The target is a RES domain-containing protein from Gammaproteobacteria. Its site spans helices, strands and loops, with hydrophobic and charged side chains facing an 85-residue helical minibinder. Every structure and binding outcome here is computed, not measured.

Target sequence: MTKVAWRISNYTDLSGIGGTITAGRWHHKGQPVVYLADSPATALLEVLVHFEMSIDELPDQFTLLRVELPSSASEMSVEASLPEAWPQQQQLTRSLGSQWLNESNSLLLKVPTVIVPHNCNYLFNPRHPDASLARLSVEQFPLDLRLIG

Starting binder: RPSRYRRRLLRRAADLFREHPRARRRNLRIFREHRPDYRRIRPDLDPDLSDYDLFLHFIVDMVFDIVWDFDRTVDEVFDSIASDQ

The predicted pose of the binder on its target:
């Protein structure tokens, strides 16, 4: 069975160049990485929670990336290794994600989210040999104004 | 054509690189290495944009991704982009 993961982004490739520009929760600055969500709903919630948009600033549409991977795509997980207070421990999560990126033992790293229970995100390692197996498709969808009002 | 939010982020990026010339040089180098890919990805952008204006669009697209990706505020992302480390 194939795995499908999701991303909302205007940058419609999987190069992970954003990780070279700034650090994130799961990586130190300078490392290519792509963050994916387990569903389009999770991806949208991440966008809405983090952007400080007023109603008159909202875009008409979002760009949704669908990333399809073969079921053979390797995956690791960090959740069992995390303390309960992990959301406040960015040095720990950066170190764990960066170690995973450097070791390149799997294409995906499953990581928890804080916004909805039982949802997860994935890190995608663009430097992993199997990264070329990813198939990307792109679509537009409108923002439903009920989500903000 | 860009949303008001996108225009606000473009202004912030321009201001940031005016105040931080080292960060500007560093990020321009990264952008130039990926510029051909970025033009293929955003064919909707005005082909007559200056190289610098295209760079600002690139940065704003990355800020959008990074805020989403990294559990960070817009302010934190711009601070990181400006940082020498």
């Amino acid at each position: 069975m194939t795995k499908v993961a999701w991303r909302i982004s205007n940058y419609t490739d999987l190069s992970g160049i954003g990780g070279t520009i700034t650090a994130g929760r799961w990586h130190h600055k300078g490392q290519p990485v792509v963050y994916l969500a387990d569903s389009p709903a999770t991806a949208l919630l991440e966008v809405l929670v983090h952007f400080e948009m007023s109603i008159d600033e909202l875009p008409d549409q979002f760009t949704l990336l669908r990333v399809e991977l073969p079921s053979s795509a390797s995956e690791m997980s960090v959740e069992a290794s995390l303390p309960e207070a992990w959301p406040q421990q960015q040095q720990l999560t950066r170190s764990l994600g960066s170690q995973w990126l450097n070791e390149s033992n799997s294409l995906l790293l499953k990581v928890p989210t804080v916004i909805v229970p039982h949802n997860c995100n994935y890190l995608f390692n663009p430097r992993h040999p199997d990264a070329s197996l990813a198939r990307l498709s792109v679509e537009q969808f409108p923002l439903d104004l009920r989500l903000i009002g | 054509r860009p949303s008001r939010y996108r225009r606000r982020l473009l202004r912030r990026a321009a201001d940031l690189f005016r105040e931080h010339p080292r960060a500007r040089r560093r990020n321009l180098r990264i952008f130039r290495e990926h510029r051909p890919d970025y033009r293929r990805i955003r064919p909707d952008l005005d082909p007559d944009l200056s190289d610098y204006d295209l760079f600002l669009h690139f940065i704003v697209d990355m800020v959008f991704d990074i805020v989403w990706d990294f559990d960070r505020t817009v302010d934190e992302v711009f601070d990181s982009i400006a940082s020498d480390q």

Each trial mutates the best binder design so far and is compared with it. Mutations carry forward only when predicted binding improves.

Do F58M and S80R make the binder bind better? F58 rests against the target's Y11, I17 and I21, while S80 hydrogen-bonds to target T22 and, through its backbone, K29.

No, predicted binding is worse, and the variant cannot be placed reliably. Losing either the aromatic ring or the small serine could be responsible.

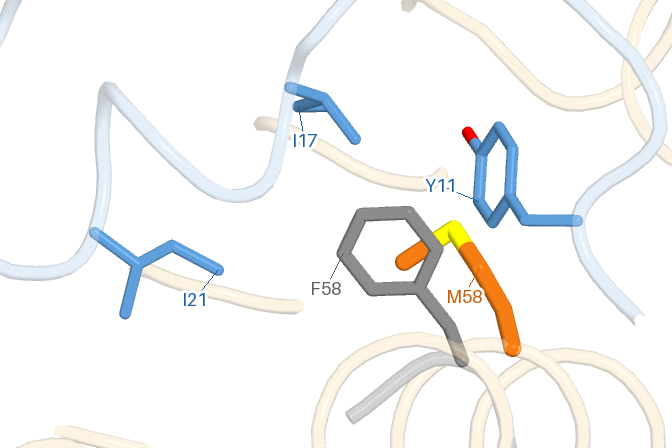
F58M beside target Y11, I17 and I21, with the old side chain gray, the new one orange and target residues blue. Throughout, dashed lines are the polar contacts of just the one model drawn; the text counts only contacts that most of the models share.

Does Y5F tighten or loosen the complex? Y5, in the binder's first helix, lies against target F51, M53 and E57.

Neither; modelled binding is about the same. Phenylalanine keeps those neighbors, suggesting that the hydroxyl adds little.

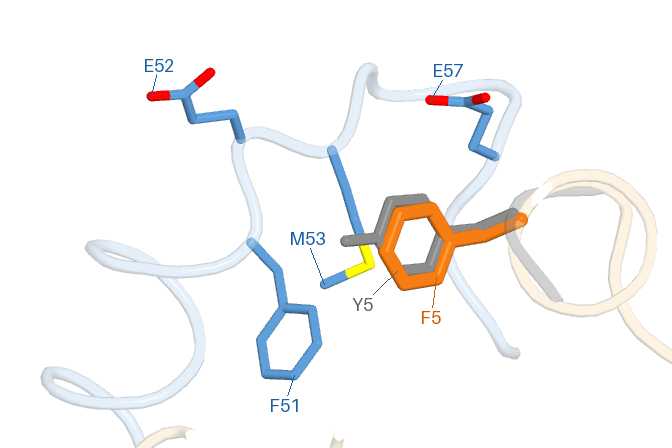
Y5F with target F51, E52, M53 and E57.

Are D71K and S80K bad news for binding? Loop residue D71 forms a salt bridge with target R25 and a hydrogen bond with H50; the binder's S80 bonds to target T22 and K29.

Yes, predicted binding suffers, with no dependable pose. Both lysines bring positive charge near positive target residues, so repulsion is plausible.

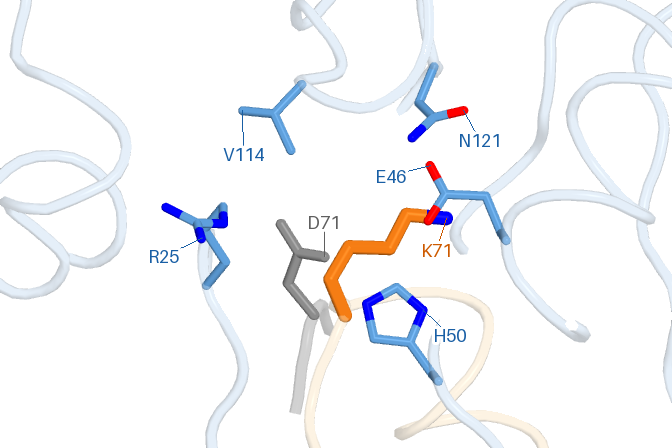
D71K laid onto the earlier design's pose, near target R25, E46 and H50.

Is the binder worse after N27G and D61R? N27, in helix 2, only grazes target I21, and D61, in helix 3, just reaches target N10.

Yes, it is predicted to bind worse, and its placement is uncertain. Such faint contacts explain little, though glycine may destabilize the helix.

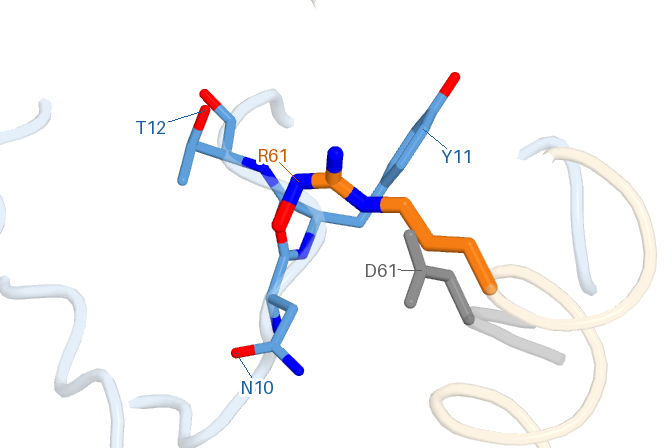
D61R near target N10, Y11 and T12.

What is the verdict on I41L and W68F? I41, in helix 2, touches target Y11, T12 and D13; W68, in helix 3, meets target V47.

Neutral, in the prediction. Leucine retains target Y11 and T12, while phenylalanine shifts to target Y35, L36 and N121, perhaps trading one hydrophobic fit for another.

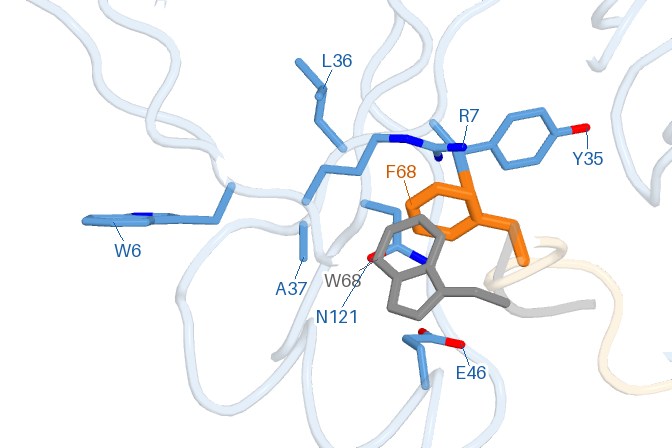
W68F with target Y35, L36 and N121.

Do D65K and R72N improve binding? D65, in helix 3, pairs with target R7 and hydrogen-bonds to S9. Loop residue R72 bonds to the target's A23 backbone, near R94.

No, predicted binding is far worse, and no reliable pose emerges. Reversing the charge opposite target R7 is a likely cause, though the mutations are not tested separately.

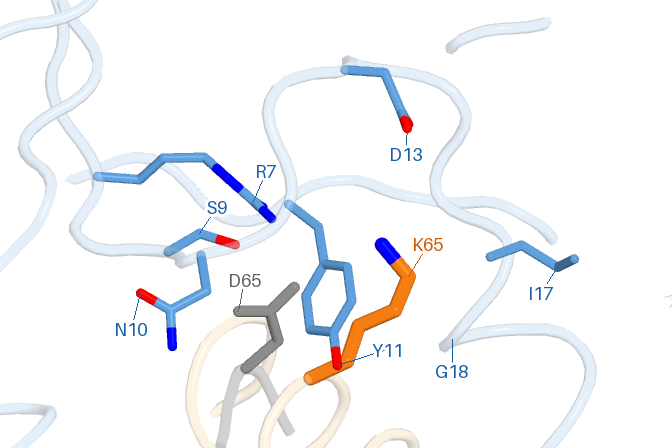
D65K near target R7, S9 and N10.

Do I66F and D69N tighten or loosen the complex? In helix 3, I66 touches target G18 and T22, while D69 forms a salt bridge with target R7 and contacts Y35.

They tighten the modelled complex, and both carry forward. F66 adds target I21, N69 lies against target R7 and hydrogen-bonds to the I8 backbone, and binder S80 gains packing on target T22. Fuller packing, the new bond or both may outweigh the lost salt bridge.

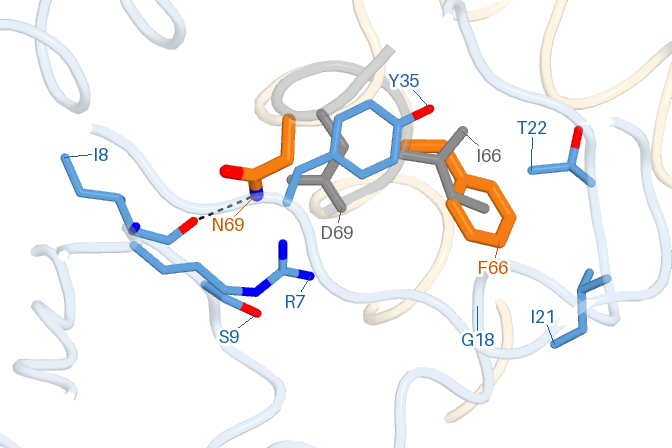
I66F and D69N among target R7, I8, G18, I21 and T22.

Do D65I and N69V spell trouble? D65 engages target R7 and S9, and N69 bonds to the target's I8 backbone.

Yes, predicted binding suffers badly, leaving no trustworthy pose. These hydrocarbon side chains cannot form hydrogen bonds or salt bridges, which this target strand probably needs.

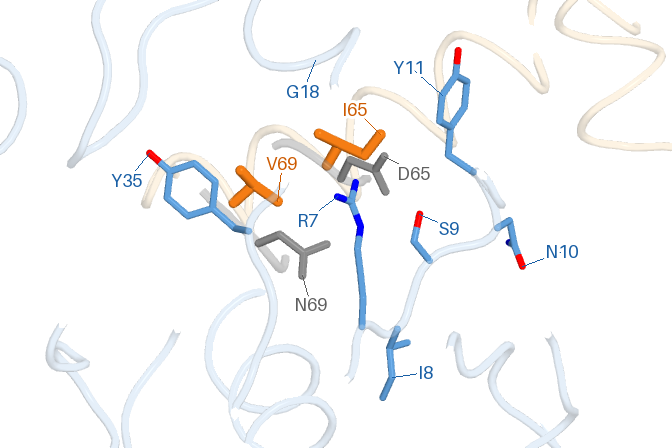
D65I and N69V beside target R7, I8 and S9.

Is the binder worse after Y38M and F58I? Y38, in helix 2, touches target Y11; F58, in helix 3, covers target Y11, I17 and I21.

Yes, it is expected to bind worse. M38 makes no lasting contact and I58 only brushes target Y11. Binder I30 also loses target I21, and S80 its bond to target A23. The aromatic rings may supply reach that their replacements lack.

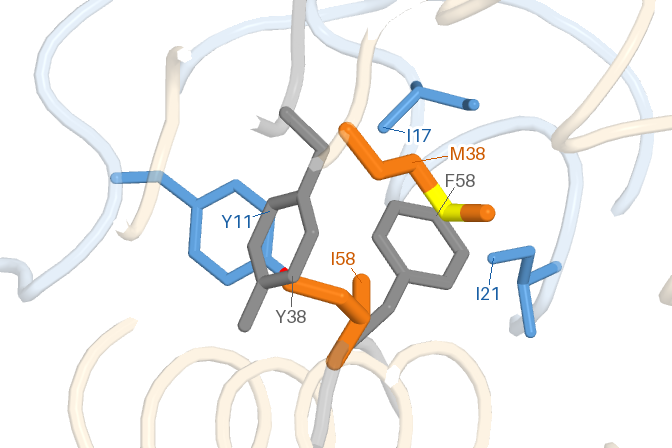
F58I and Y38M with target Y11, I17 and I21.

What is the verdict on F70L and D71I? F70 touches target T22, G24, H27 and Y35 and shares a backbone hydrogen bond with R25. Its neighbor D71 bonds to target R25 and H50.

Detrimental, by prediction. L70 keeps only target Y35, and I71 sits against target H50 and V114. Losing the loop's polar bonds may be the cost.

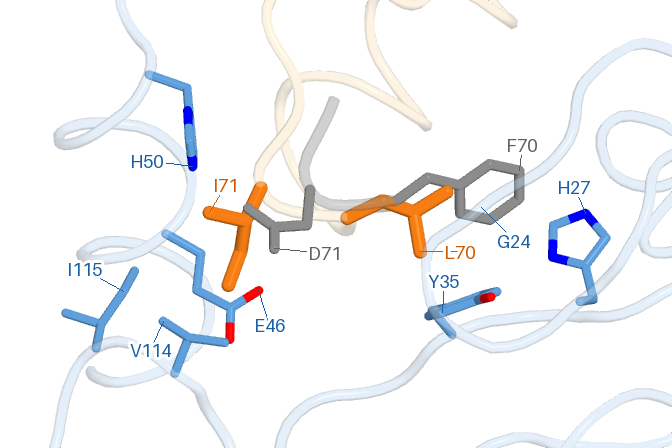
F70L and D71I near target Y35, H50 and V114.

Does I30R make the binder bind better? I30, in helix 2, nestles against target I17 and I21.

No, computed binding weakens. Arginine merely skims target I17, T20 and I21, suggesting that a charged side chain suits this greasy patch poorly. Binder D61 gains a bond to target N10, while S80 loses its bond to target A23.

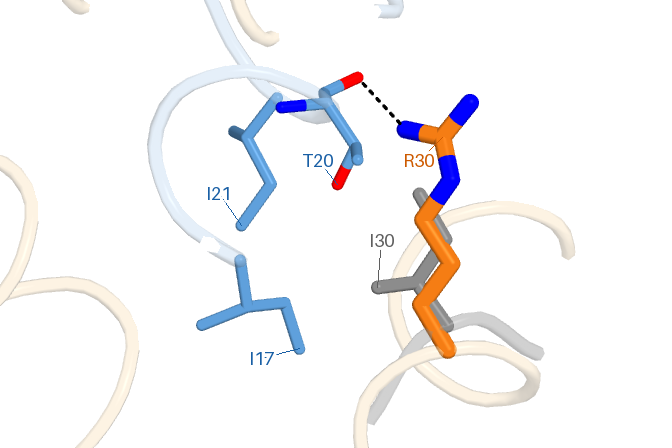
I30R beside target I17, T20 and I21.

Do F58M and S80R tighten or loosen the current complex? F58 still covers target Y11, I17 and I21, while S80, in helix 4, now bonds to target T22, A23 and K29.

They loosen the modelled complex greatly, and its arrangement is uncertain. Arginine may not fit serine's niche, and methionine may cover the hydrophobic patch less well.

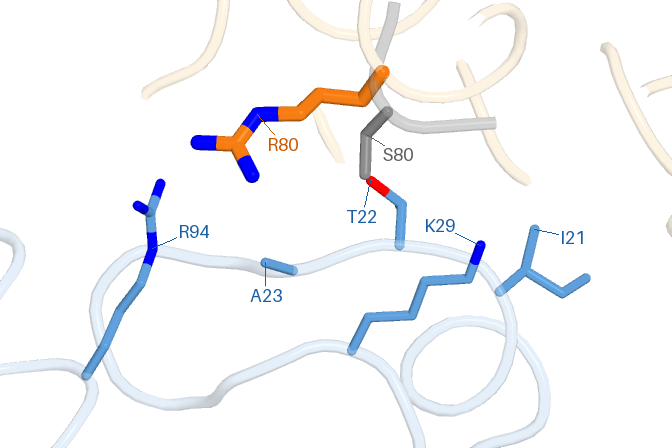
S80R with target T22, A23 and K29.

Are D61T and S80R bad news? D61 touches target N10, and S80 holds its bonds to target T22, A23 and K29.

Yes, predicted binding falls sharply, without a credible pose. Every trial placing a long, positive residue at binder position 80 fares worse, which implicates that change without isolating it.

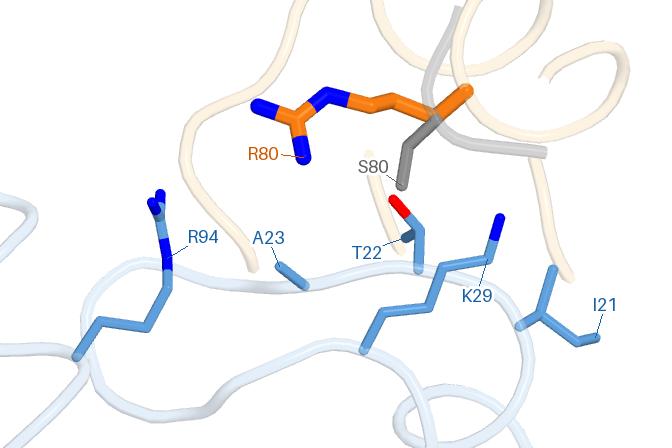
S80R near target T22, A23, K29 and R94.

Is the binder worse after F70A? This loop phenylalanine contacts target T22, G24, H27 and Y35, with a backbone bond to R25.

No, it is predicted to bind far better and becomes the best design so far. Alanine keeps the backbone bond and target Y35. Binder D61, F64 and W68 gain interactions with target N10, M53 and S9 respectively, though D71 loses packing against target H50. Removing the ring probably relieves crowding and lets helix 3 settle.

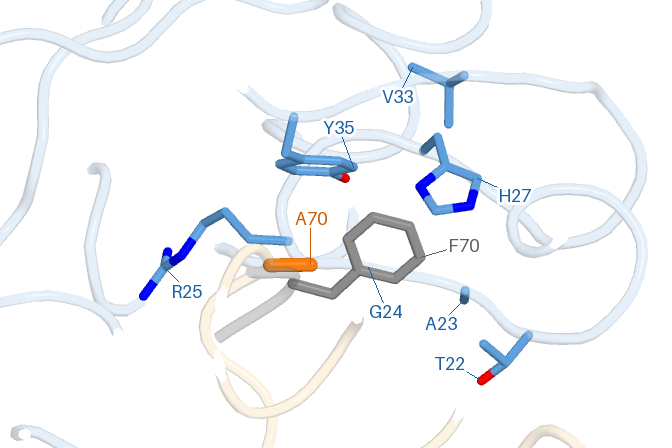
F70A among target T22, G24, R25, H27 and Y35.

What is the verdict on Y5F and S83E? Y5 now touches target E52, M53 and E57, hydrogen-bonding to E52. S83, in the binder's tail, makes a backbone bond to target K29.

Neutral in the model, so neither is kept. F5 retains the packing without the hydrogen bond, and E83 retains the backbone bond. Binder W68 and Q85 also reach target M53 and K29 respectively. Neither lost hydroxyl seems essential.

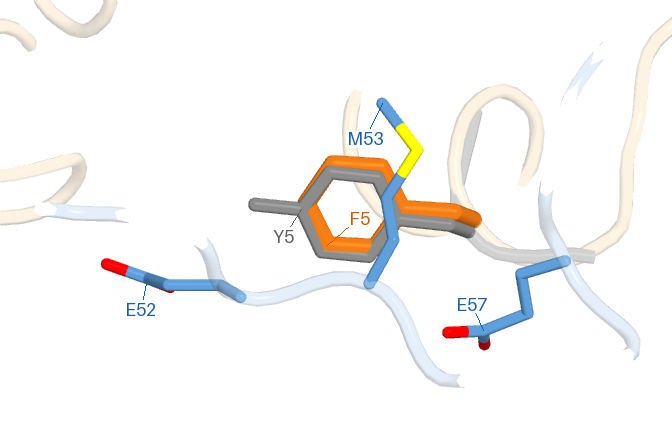
Y5F beside target E52, M53 and E57.

Do R4H and V74H improve binding? R4, in helix 1, forms salt bridges with target D56 and E57; V74, in helix 4, touches target E52.

No, predicted binding drops. H74 gains a hydrogen bond to target E52, but H4 only rests against target E57. Binder Y5 loses target E52, and F64 loses target M53. Mostly uncharged, histidine is probably a poor substitute for arginine here.

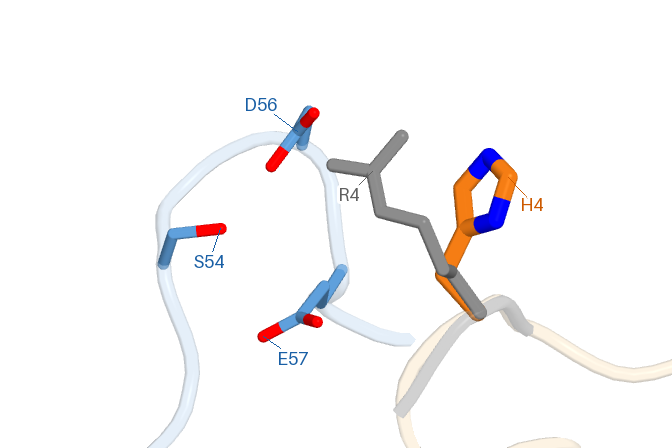
R4H with target S54, D56 and E57.

Do H34N and M62I tighten or loosen the complex? H34, in helix 2, touches target I17; M62, in helix 3, meets target Y11 and G18.

They tighten the predicted complex, and both are kept. Those contacts persist, I62 adds target I21, and binder F66 reaches target G19. Branched isoleucine may fit more snugly, though asparagine could also contribute.

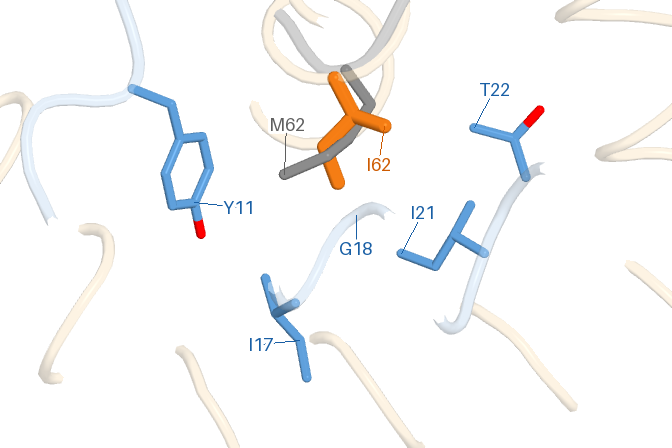
M62I among target Y11, G18 and I21.

Are F58V and I81M bad news? F58 spans target Y11, I17 and I21, and I81, in helix 4, leans on target I21.

Yes, computed binding suffers. M81 adds target T22, but V58 scarcely reaches target Y11. Valine is likely too short to replace the ring.

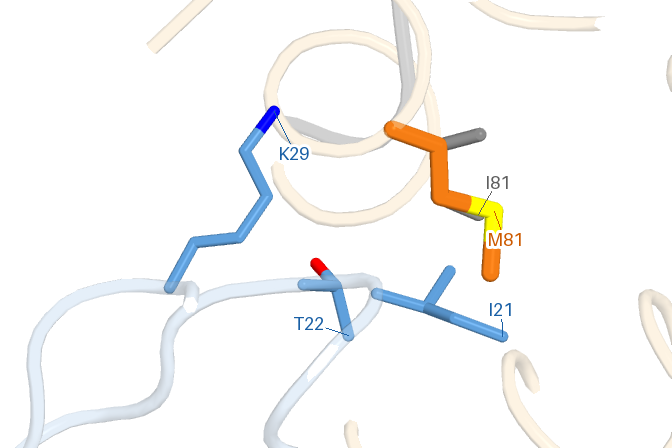
I81M near target I21, T22 and K29.

Is the binder worse after F64L and R72M? F64, in helix 3, touches target M53. R72 contacts target G24 and bonds to Q90, close to the target's positive R25 and R94.

No, it is predicted to bind better, and both mutations stay. L64 only grazes target N10, while M72 lies against target A23 and G24. Relief of charge repulsion is plausible, but neither mutation is tested alone.

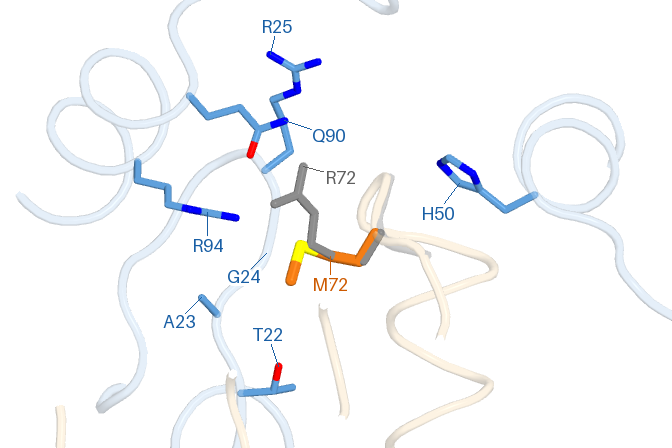
R72M with target A23, G24, R25, Q90 and R94.

The overall best design carries H34N, M62I, F64L, I66F, D69N, F70A and R72M. It has a confidently modelled interface and is predicted to bind far better than the start.

Final binder: RPSRYRRRLLRRAADLFREHPRARRRNLRIFRENRPDYRRIRPDLDPDLSDYDLFLHFIVDIVLDFVWNADMTVDEVFDSIASDQ

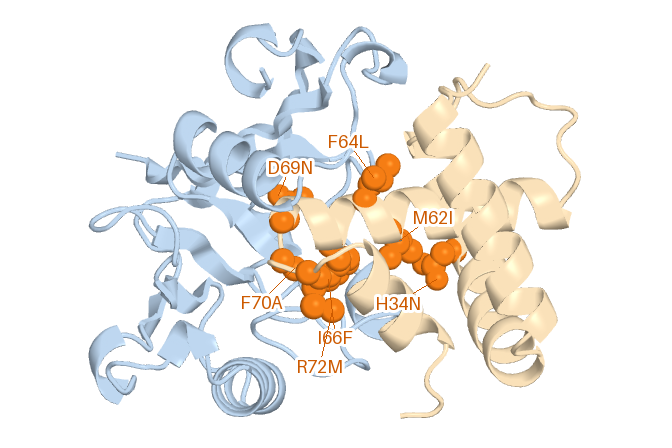
The final complex, with the target pale blue, the binder pale orange and side chains that differ from the start as orange spheres.

What does this target want from a binder?

The predictions favor hydrophobic cover over target Y11, I17, G18 and I21, supplied by binder I30, I62 and the rings of Y38, F58 and F66. Around that patch they favor matched polar partners: aspartates at binder positions 65 and 71 for target R7 and R25, asparagine at 69 for the target's I8 backbone, and arginine at 4 for target D56 and E57. Along the target loop from T22 to R25, they favor the binder's small A70 and S80 and uncharged M72.

They disfavor replacing the ring at binder position 58, restoring it at 70, making 65, 69 or 71 hydrophobic, and placing positive charge at 30, 65, 71 or 80. Most of these preferences are inferred from paired mutations; the clearest, each tested alone, are isoleucine over arginine at 30 and alanine over phenylalanine at 70.